A valine on a loop of the target, a MerR family transcriptional regulator from Mycobacteriaceae, sits between acidic helices and an arginine-rich patch. The binder facing it is an antibody Fv. All structures and outcomes here are computed, and no binding has been measured.

Target: MPADHPSRSLGVYGISVAAELSGTAADSLRLWERHGLLVPARTNGGTRRYSSDDLTRIRRITTLVAAGVNIAGIARILDLEDDNTALRATINQSSE

Starting design: VH: QVQLVESGGGLVKPGGSLRLSCVSSGFTSDYAWMSWVRQAPGGGLEWVANIRLANNEIYYVDSVKGRFTSSRDNTKNSLFLQLNSLRAEDTGIYYCTRDYLNRHNWGQGTLVTVSS VL: DVVLTQSPLSLPVILGQPASISCRSSQSLDDEYGITDLNWFQQRPGQSPRRLIYKVSNRASGVPERFSGSGSGTDFTLEISRVEAEDVGIYYCMQTQTEPYTFGQGTKVEIK

Structure prediction before any mutation:
Amino acid sequence: MPADHPSRSLGVYGISVAAELSGTAADSLRLWERHGLLVPARTNGGTRRYSSDDLTRIRRITTLVAAGVNIAGIARILDLEDDNTALRATINQSSE
Amino acid sequence: QVQLVESGGGLVKPGGSLRLSCVSSGFTSDYAWMSWVRQAPGGGLEWVANIRLANNEIYYVDSVKGRFTSSRDNTKNSLFLQLNSLRAEDTGIYYCTRDYLNRHNWGQGTLVTVSS
Amino acid sequence: DVVLTQSPLSLPVILGQPASISCRSSQSLDDEYGITDLNWFQQRPGQSPRRLIYKVSNRASGVPERFSGSGSGTDFTLEISRVEAEDVGIYYCMQTQTEPYTFGQGTKVEIK
């Protein structure tokens, strides 16, 4: 059966491929998962599967790492960015 | 500051249906997991459904597949669990939970009783 | 499915003394990623469960230092160094290493 393009949320990538696609090391992905910054899907055997949404999350993290933010700061900034996005969406919806 | 509030529980006969709600407040991140967990009379806990908020991908325990359906309304910060074809063994307190950044929050639970 | 077996199921304790709860998994929870998602929850009478320990040994925010977790592979332990009256309740181990996620049967901790 020909496969449709996988959805952005479907976990299709293993850790080595996700590391390559995001320009980071596999050990960094493990570290970020340990701290709860990254939560990939798992198969029934526990193997991690990374989605396009996970790659987007990884890019947000790498941007903050490059800016010199430590893990605790990254967690807070990601949370604040998400709150800001939600608030802006609410404002735009009210304006319509 | 984070709050999860379940509602929609009640008494229903076998074969009946209920719709549970979980309203969240205190943060809005979609990069989190939410779950429905039930507690049987006598205390046993059972994971029922796991919801990946980023993509609304939902996993169910086998005993409820085809009978329970979870859904989400992001505009009202609400997670729903539709309980169909209820059985006596589905009786229990149903909790919603949220796991984000290794922080795990539970609601107060809503009681579902399935009895003739 | 991963079966988690707790021991003991009932644990009478003396205030100020240590207490220990065992959780054994039917299969190893270690993985090649260096992550073992074994959790401990506490449910006080009349309350919802709360997480005490995540990833074997990390205390959740606000959890007193008297609680500690340890273990690897199939054998895990929750320890309370000095039991306090507020520690009464039911304790559960839970794994989120592989689906379906599963709980131990619970251990009821009571003051003697």

H: and L: mark the binder's heavy and light chains, and unprefixed residues belong to the target. Numbering is sequential along each chain, with no antibody scheme applied. Each candidate is made from the best design so far and compared with it.

## Candidate 1

Is the variant with L:E32→D and L:E99→S predicted to be a stronger or weaker binder than the starting design?

Result: Stronger. Position L:32 in CDR-L1 only grazes R30 before and after, as L:99 in CDR-L3 does N44. Both side chains get shorter, but these contacts do not explain the gain. Both substitutions are carried forward.

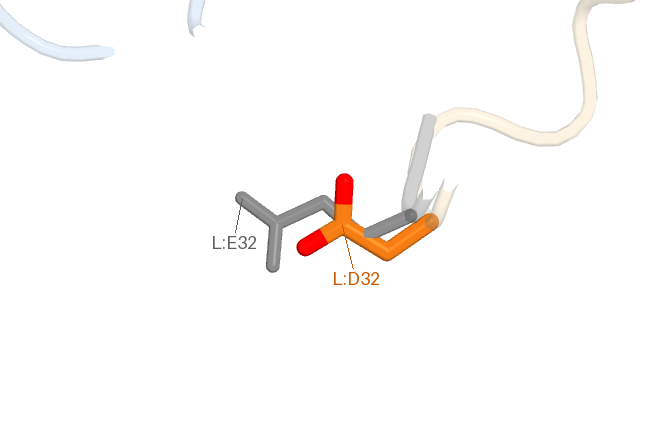
L:E32→D, with the old side chain gray and the new one orange; target residues, blue in close-ups, are too distant to be drawn here. Throughout, dashed lines are the polar contacts of just the one model drawn; the text goes by what most predictions agree on, which may be fewer bonds.

## Candidate 2

Is predicted binding gained or reduced with H:Y31→R and H:N55→Y?

Result: Greatly reduced. In CDR-H1, H:Y31 lies against L38, V39, D54 and R57, hydrogen-bonding to D54 and the V39 backbone. Arginine trades this for a salt bridge with D53. In CDR-H2, the new H:Y55 leaves S9 for L10, G11 and A41. The binder shifts and H:W33 loses V39, suggesting that the new contacts cannot replace the aromatic fit.

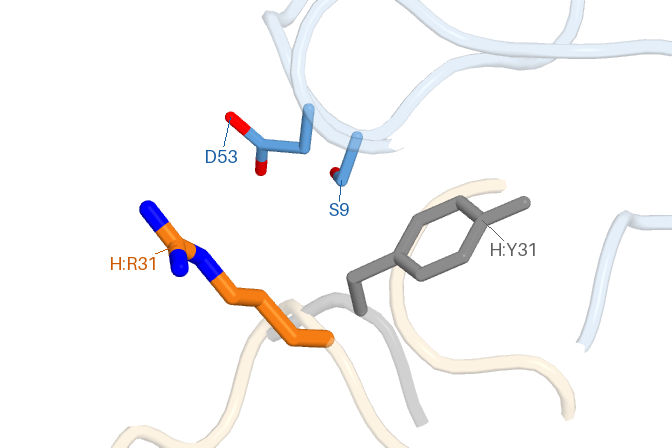
H:Y31→R with S9 and D53, the old binder overlaid on the new pose.

## Candidate 3

Is this binder improved, in the model, by H:A54→G and L:Y33→L?

Result: It appears so. In CDR-L1, leucine keeps tyrosine's contacts with I15, R30 and R48, though not its hydrogen bond to the R48 backbone. In CDR-H2, glycine gives up alanine's contact with D53, which now meets H:Y31 and H:N55 and forms a salt bridge with H:R52. Removing the methyl may make room for them, but neither substitution is tested alone. Both are kept.

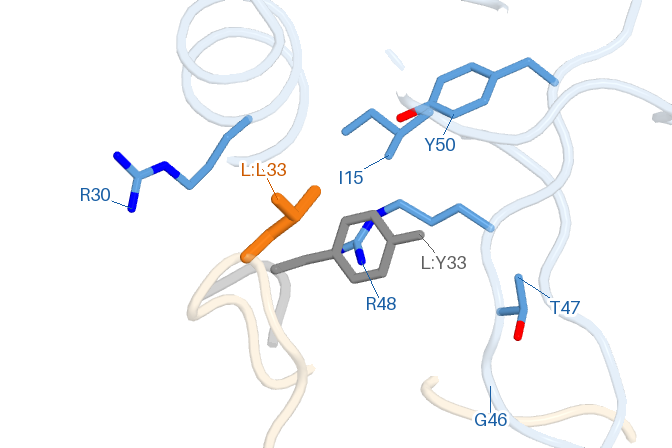
L:Y33→L with I15, R30, G46, T47, R48 and Y50.

## Candidate 4

Would H:Y100→V with L:L33→A be a predicted step backward?

Result: Yes, binding worsens. In CDR-H3, H:Y100 touches and hydrogen-bonds to D79, whereas valine makes no lasting contact. Alanine at L:33 retains R30 but loses I15 and R48. Both replacements are probably too short to cover their patches.

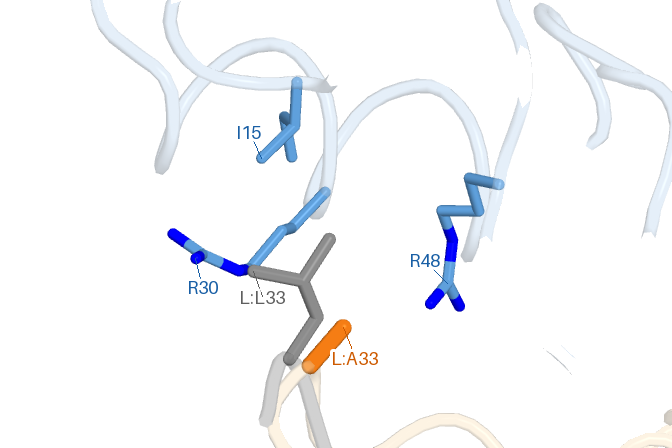
L:L33→A with I15, R30 and R48.

## Candidate 5

Should we expect H:S29→F with H:Y59→Q to bind worse than the best design so far?

Result: Yes, far worse. The model cannot place this variant reliably. Beforehand, H:S29 in CDR-H1 hydrogen-bonds to D82, and H:Y59 in CDR-H2 rests against P2, L10 and A41. Phenylalanine cannot make that bond, and glutamine offers less nonpolar surface, so either could contribute.

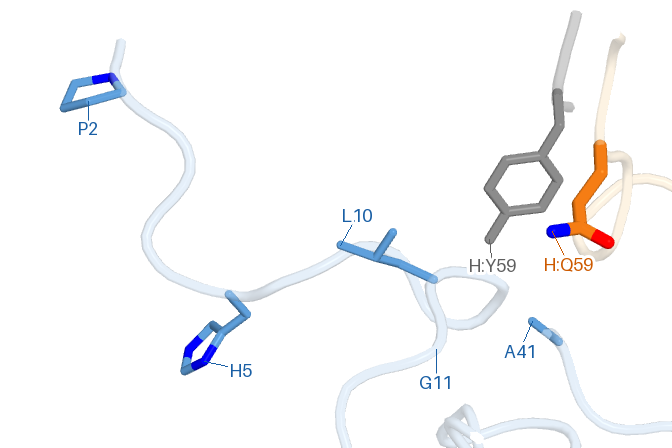
H:Y59→Q with P2, H5, L10, G11 and A41.

## Candidate 6

Would H:T28→S and L:T98→S be expected to raise or lower binding?

Result: Neither, most likely. Serine at H:28 in CDR-H1 preserves the hydrogen bond to D83 and also touches D82. At L:98 in CDR-L3, contact with N44 and G46 loosens to a brush along R42 through G46. The threonine methyls seem dispensable. The best design so far stays unchanged.

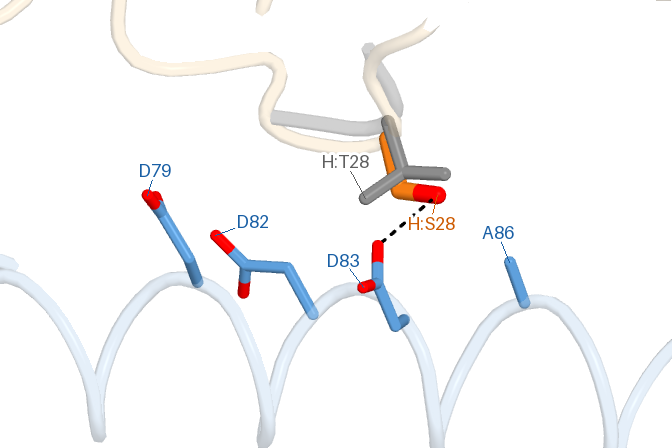
H:T28→S with D79, D82, D83 and A86.

## Candidate 7

Is the variant with H:Y31→Q and H:E57→V predicted to be a stronger or weaker binder?

Result: Much weaker. No dependable pose emerges. Glutamine can hydrogen-bond but lacks the ring that H:Y31 sets against L38, V39 and R57. Valine removes the CDR-H2 glutamate that touches L10 and bonds to the G11 backbone. The two effects cannot be separated.

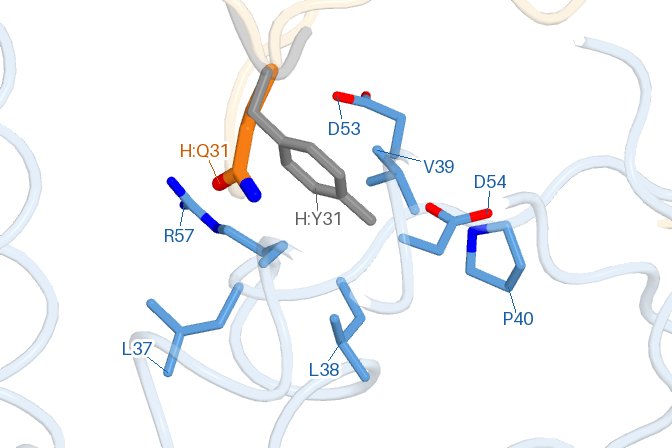
H:Y31→Q overlaid on the earlier design's pose, with L37 through P40, D53, D54 and R57.

## Candidate 8

Is predicted binding gained or reduced with H:Y31→Q and H:Y59→F?

Result: Sharply reduced. Again the model finds no reliable placement. Phenylalanine at H:59 keeps a ring that could cover P2, L10 and A41, so suspicion falls on losing H:Y31 beside V39. A role for the H:Y59 hydroxyl remains possible.

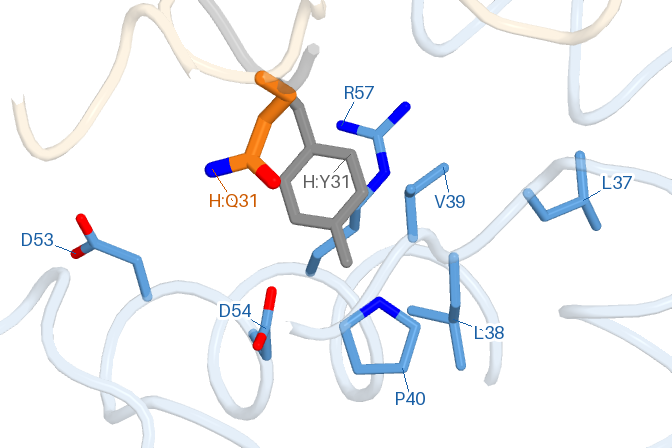
H:Y31→Q with L37 through P40, D53, D54 and R57.

## Candidate 9

Do H:L53→I and L:D37→T improve this binder in the model?

Result: It appears not; little changes. Neither side chain at H:53 in CDR-H2 holds onto the target. In CDR-L1, L:D37 forms a salt bridge with R42 but sits near the like-charged E33. Threonine removes both attraction and repulsion, which may cancel. Neither substitution is kept.

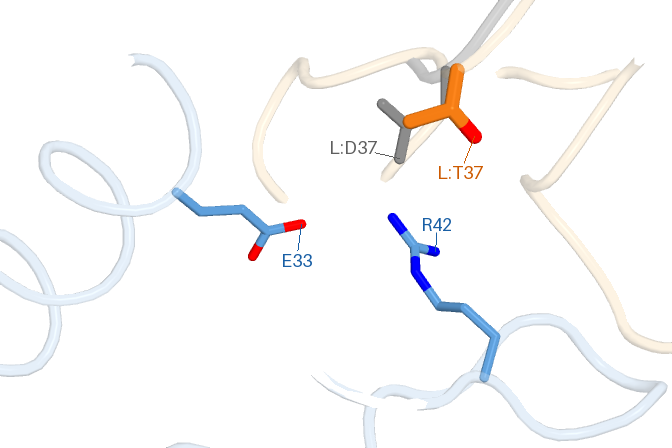
L:D37→T with E33 and R42.

## Candidate 10

Would H:Y31→E with H:Y59→F be a predicted step backward?

Result: Yes, a large one. The pose is too uncertain to read new contacts. Glutamate removes the H:Y31 ring and would put negative charge near D53 and D54, a plausible mismatch. As in candidate 8, the H:59 substitution may share responsibility.

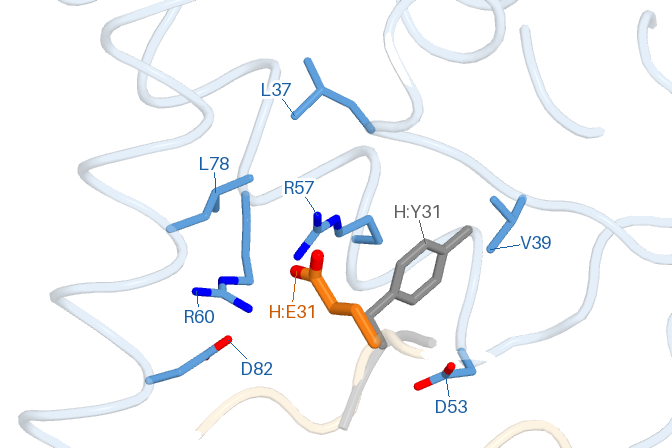
H:Y31→E overlaid on the earlier design's pose, with L37, V39, D53, R57, R60, L78 and D82.

## Candidate 11

Should we expect H:L101→P with H:N102→R to bind worse than the best design so far?

Result: Yes, worse. At H:101 in CDR-H3, proline keeps L37 but exchanges A75 for V39 and R57. Arginine at H:102 abandons asparagine's hydrogen bonds to the R34 and H35 backbones, reaching G36, A75 and a salt bridge with D79. Meanwhile H:T28 and H:S29 lose their bonds to D83 and D82. The new pairings apparently do not repay these losses.

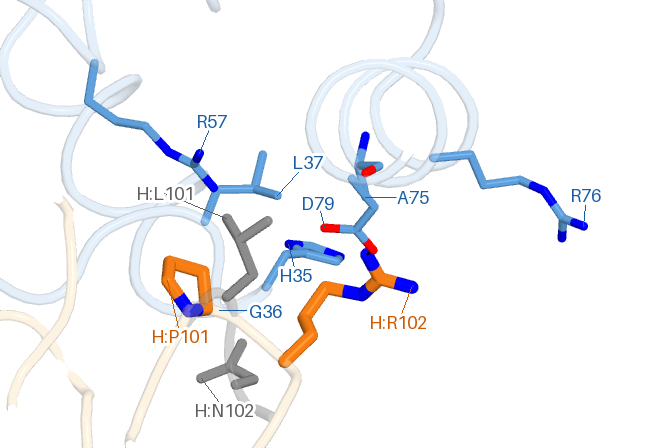
H:L101→P and H:N102→R with H35, G36, L37, R57, A75, R76 and D79, the old binder overlaid on the new pose.

## Candidate 12

Would H:L53→M and L:D31→I be expected to raise or lower binding?

Result: Lower it substantially. In CDR-L1, L:D31 forms salt bridges with R42 and R48, while isoleucine only skims G45 and G46. Nearby L:L33 also loses I15, R30 and R48. Since H:53 still makes no lasting contact, the missing carboxylate is the likelier cause.

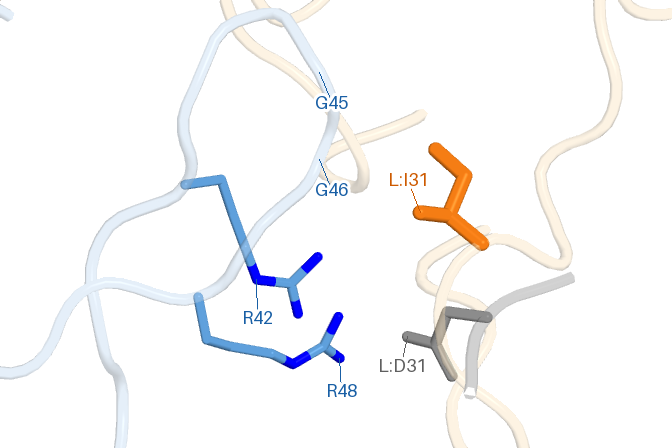
L:D31→I with R42, G45, G46 and R48.

## Candidate 13

Is the variant with H:S29→K and H:E57→Y predicted to be a stronger or weaker binder?

Result: Neither, about on par. Lysine trades serine's bond to D82 for salt bridges with D79 and D83, while H:T28 loses D83 and H:F27 settles against that helix. Tyrosine at H:57 keeps L10 and adds S9 but drops the G11 bond. Gains and losses seem to balance, and neither substitution is kept.

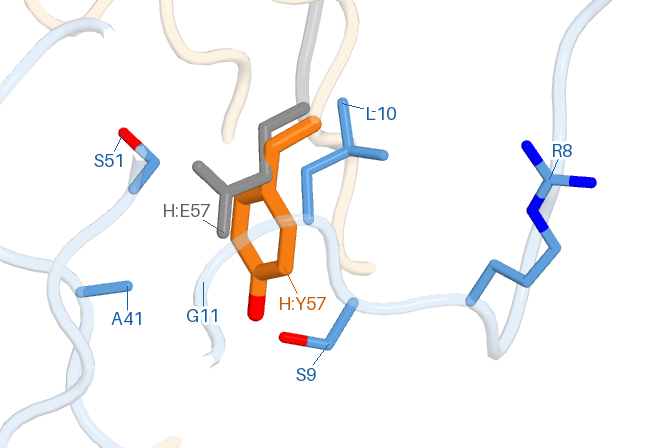
H:E57→Y with R8, S9, L10, G11, A41 and S51.

## Candidate 14

Is predicted binding gained or reduced with H:N55→S and H:Y100→R?

Result: Greatly reduced. Serine at H:55 loses S9 but stays against D53, bonding to it through the backbone. Arginine at H:100 replaces tyrosine's snug contact with D79 by a salt bridge. Elsewhere, H:R52 and H:Y31 both lose D53. Together with candidate 4, this suggests a preference for tyrosine at H:100, though neither candidate isolates it.

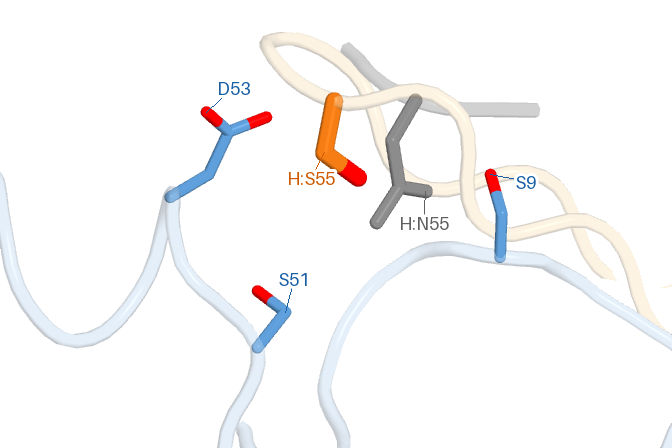
H:N55→S with S9, S51 and D53.

## Candidate 15

Do L:L33→E and L:T98→N improve this binder in the model?

Result: It appears not; binding stays about level. Glutamate keeps leucine's contacts with I15, R30 and R48 and adds a salt bridge to R30. Asparagine at L:98 swaps contact with N44 and G46 for a bond to the N44 backbone. Reach may matter more than charge at L:33. Neither substitution is kept.

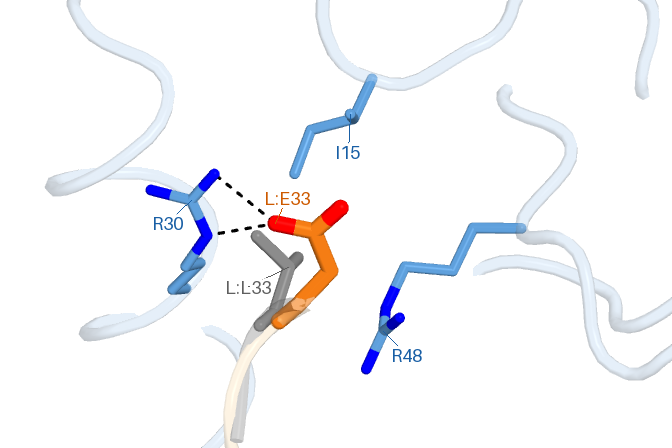
L:L33→E with I15, R30 and R48.

## Candidate 16

Would H:T28→W with L:D32→G be a predicted step backward?

Result: No, more like standing still. Tryptophan loses threonine's hold on D83, while H:F27 gains A86 and L87, perhaps compensating. Glycine at L:32 gives up only a faint contact with R48. The best design so far is retained.

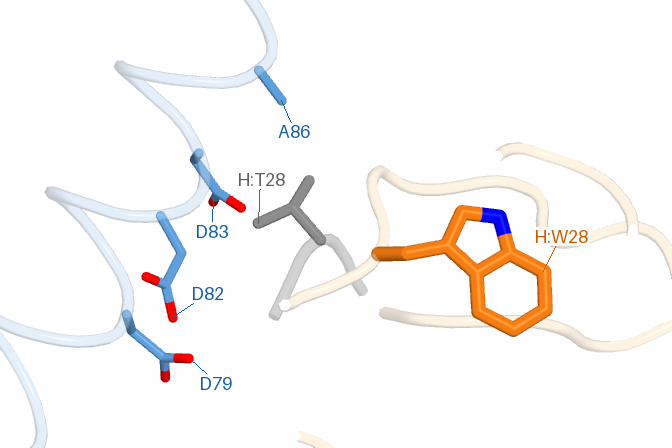
H:T28→W with D79, D82, D83 and A86.

## Candidate 17

Should we expect H:N55→T with L:P100→R to bind worse than the best design so far?

Result: No, it should bind better. Threonine keeps D53 and loses S9. In CDR-L3, arginine just brushes N44, where proline has no lasting contact. Neighboring L:S99 gains a bond to the N44 backbone and H:R103 a salt bridge with D79, although H:R52 and H:E57 lose bonds to the target backbone. Removing proline may let the loop settle, but the credit cannot be divided. Both substitutions are kept.

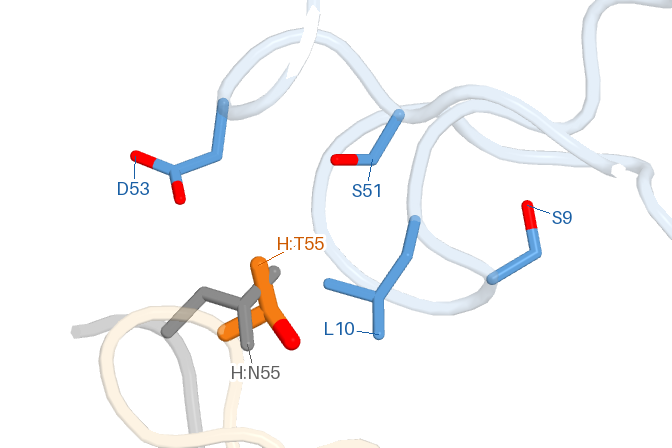
H:N55→T with S9, L10, S51 and D53.

## What this target wants from a binder

Candidate 17 is the overall best, predicted to bind far better than the start, with a confidently modelled interface. It carries H:A54→G, H:N55→T, L:E32→D, L:Y33→L, L:E99→S and L:P100→R.

Final design: VH: QVQLVESGGGLVKPGGSLRLSCVSSGFTSDYAWMSWVRQAPGGGLEWVANIRLGTNEIYYVDSVKGRFTSSRDNTKNSLFLQLNSLRAEDTGIYYCTRDYLNRHNWGQGTLVTVSS VL: DVVLTQSPLSLPVILGQPASISCRSSQSLDDDLGITDLNWFQQRPGQSPRRLIYKVSNRASGVPERFSGSGSGTDFTLEISRVEAEDVGIYYCMQTQTSRYTFGQGTKVEIK

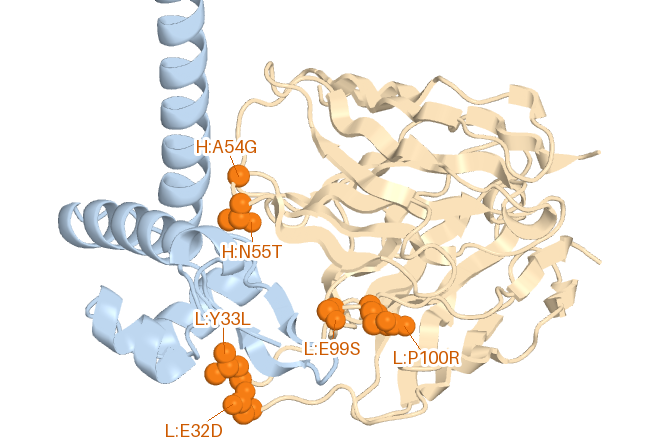
The final complex, with the target pale blue, the binder pale orange and side chains that differ from the start as orange spheres.

Because substitutions come in pairs, preferences at single positions are inferences. The predictions most consistently favor tyrosine at H:31, whose ring covers L38, V39 and R57 while it hydrogen-bonds to D54, with H:W33 alongside on V39. They also favor H:Y100 at D79, H:L101 against L37 and A75, and H:N102 bonding to the R34 and H35 backbones. Around D53, they favor glycine at H:54 and threonine at H:55, with H:R52 supplying positive charge.

On the arginine-rich side, the predictions favor aspartate at L:31 for R42 and R48, and a side chain at L:33 long enough to span I15, R30 and R48, such as leucine or glutamate. H:28 and L:98 appear tolerant.

They disfavor replacing H:Y31 or H:Y100, making L:31 hydrophobic, and trimming L:33 to alanine. They also caution against giving up a close fit for a salt bridge: every candidate that does so with arginine at H:31, H:100 or H:102 is predicted to bind worse.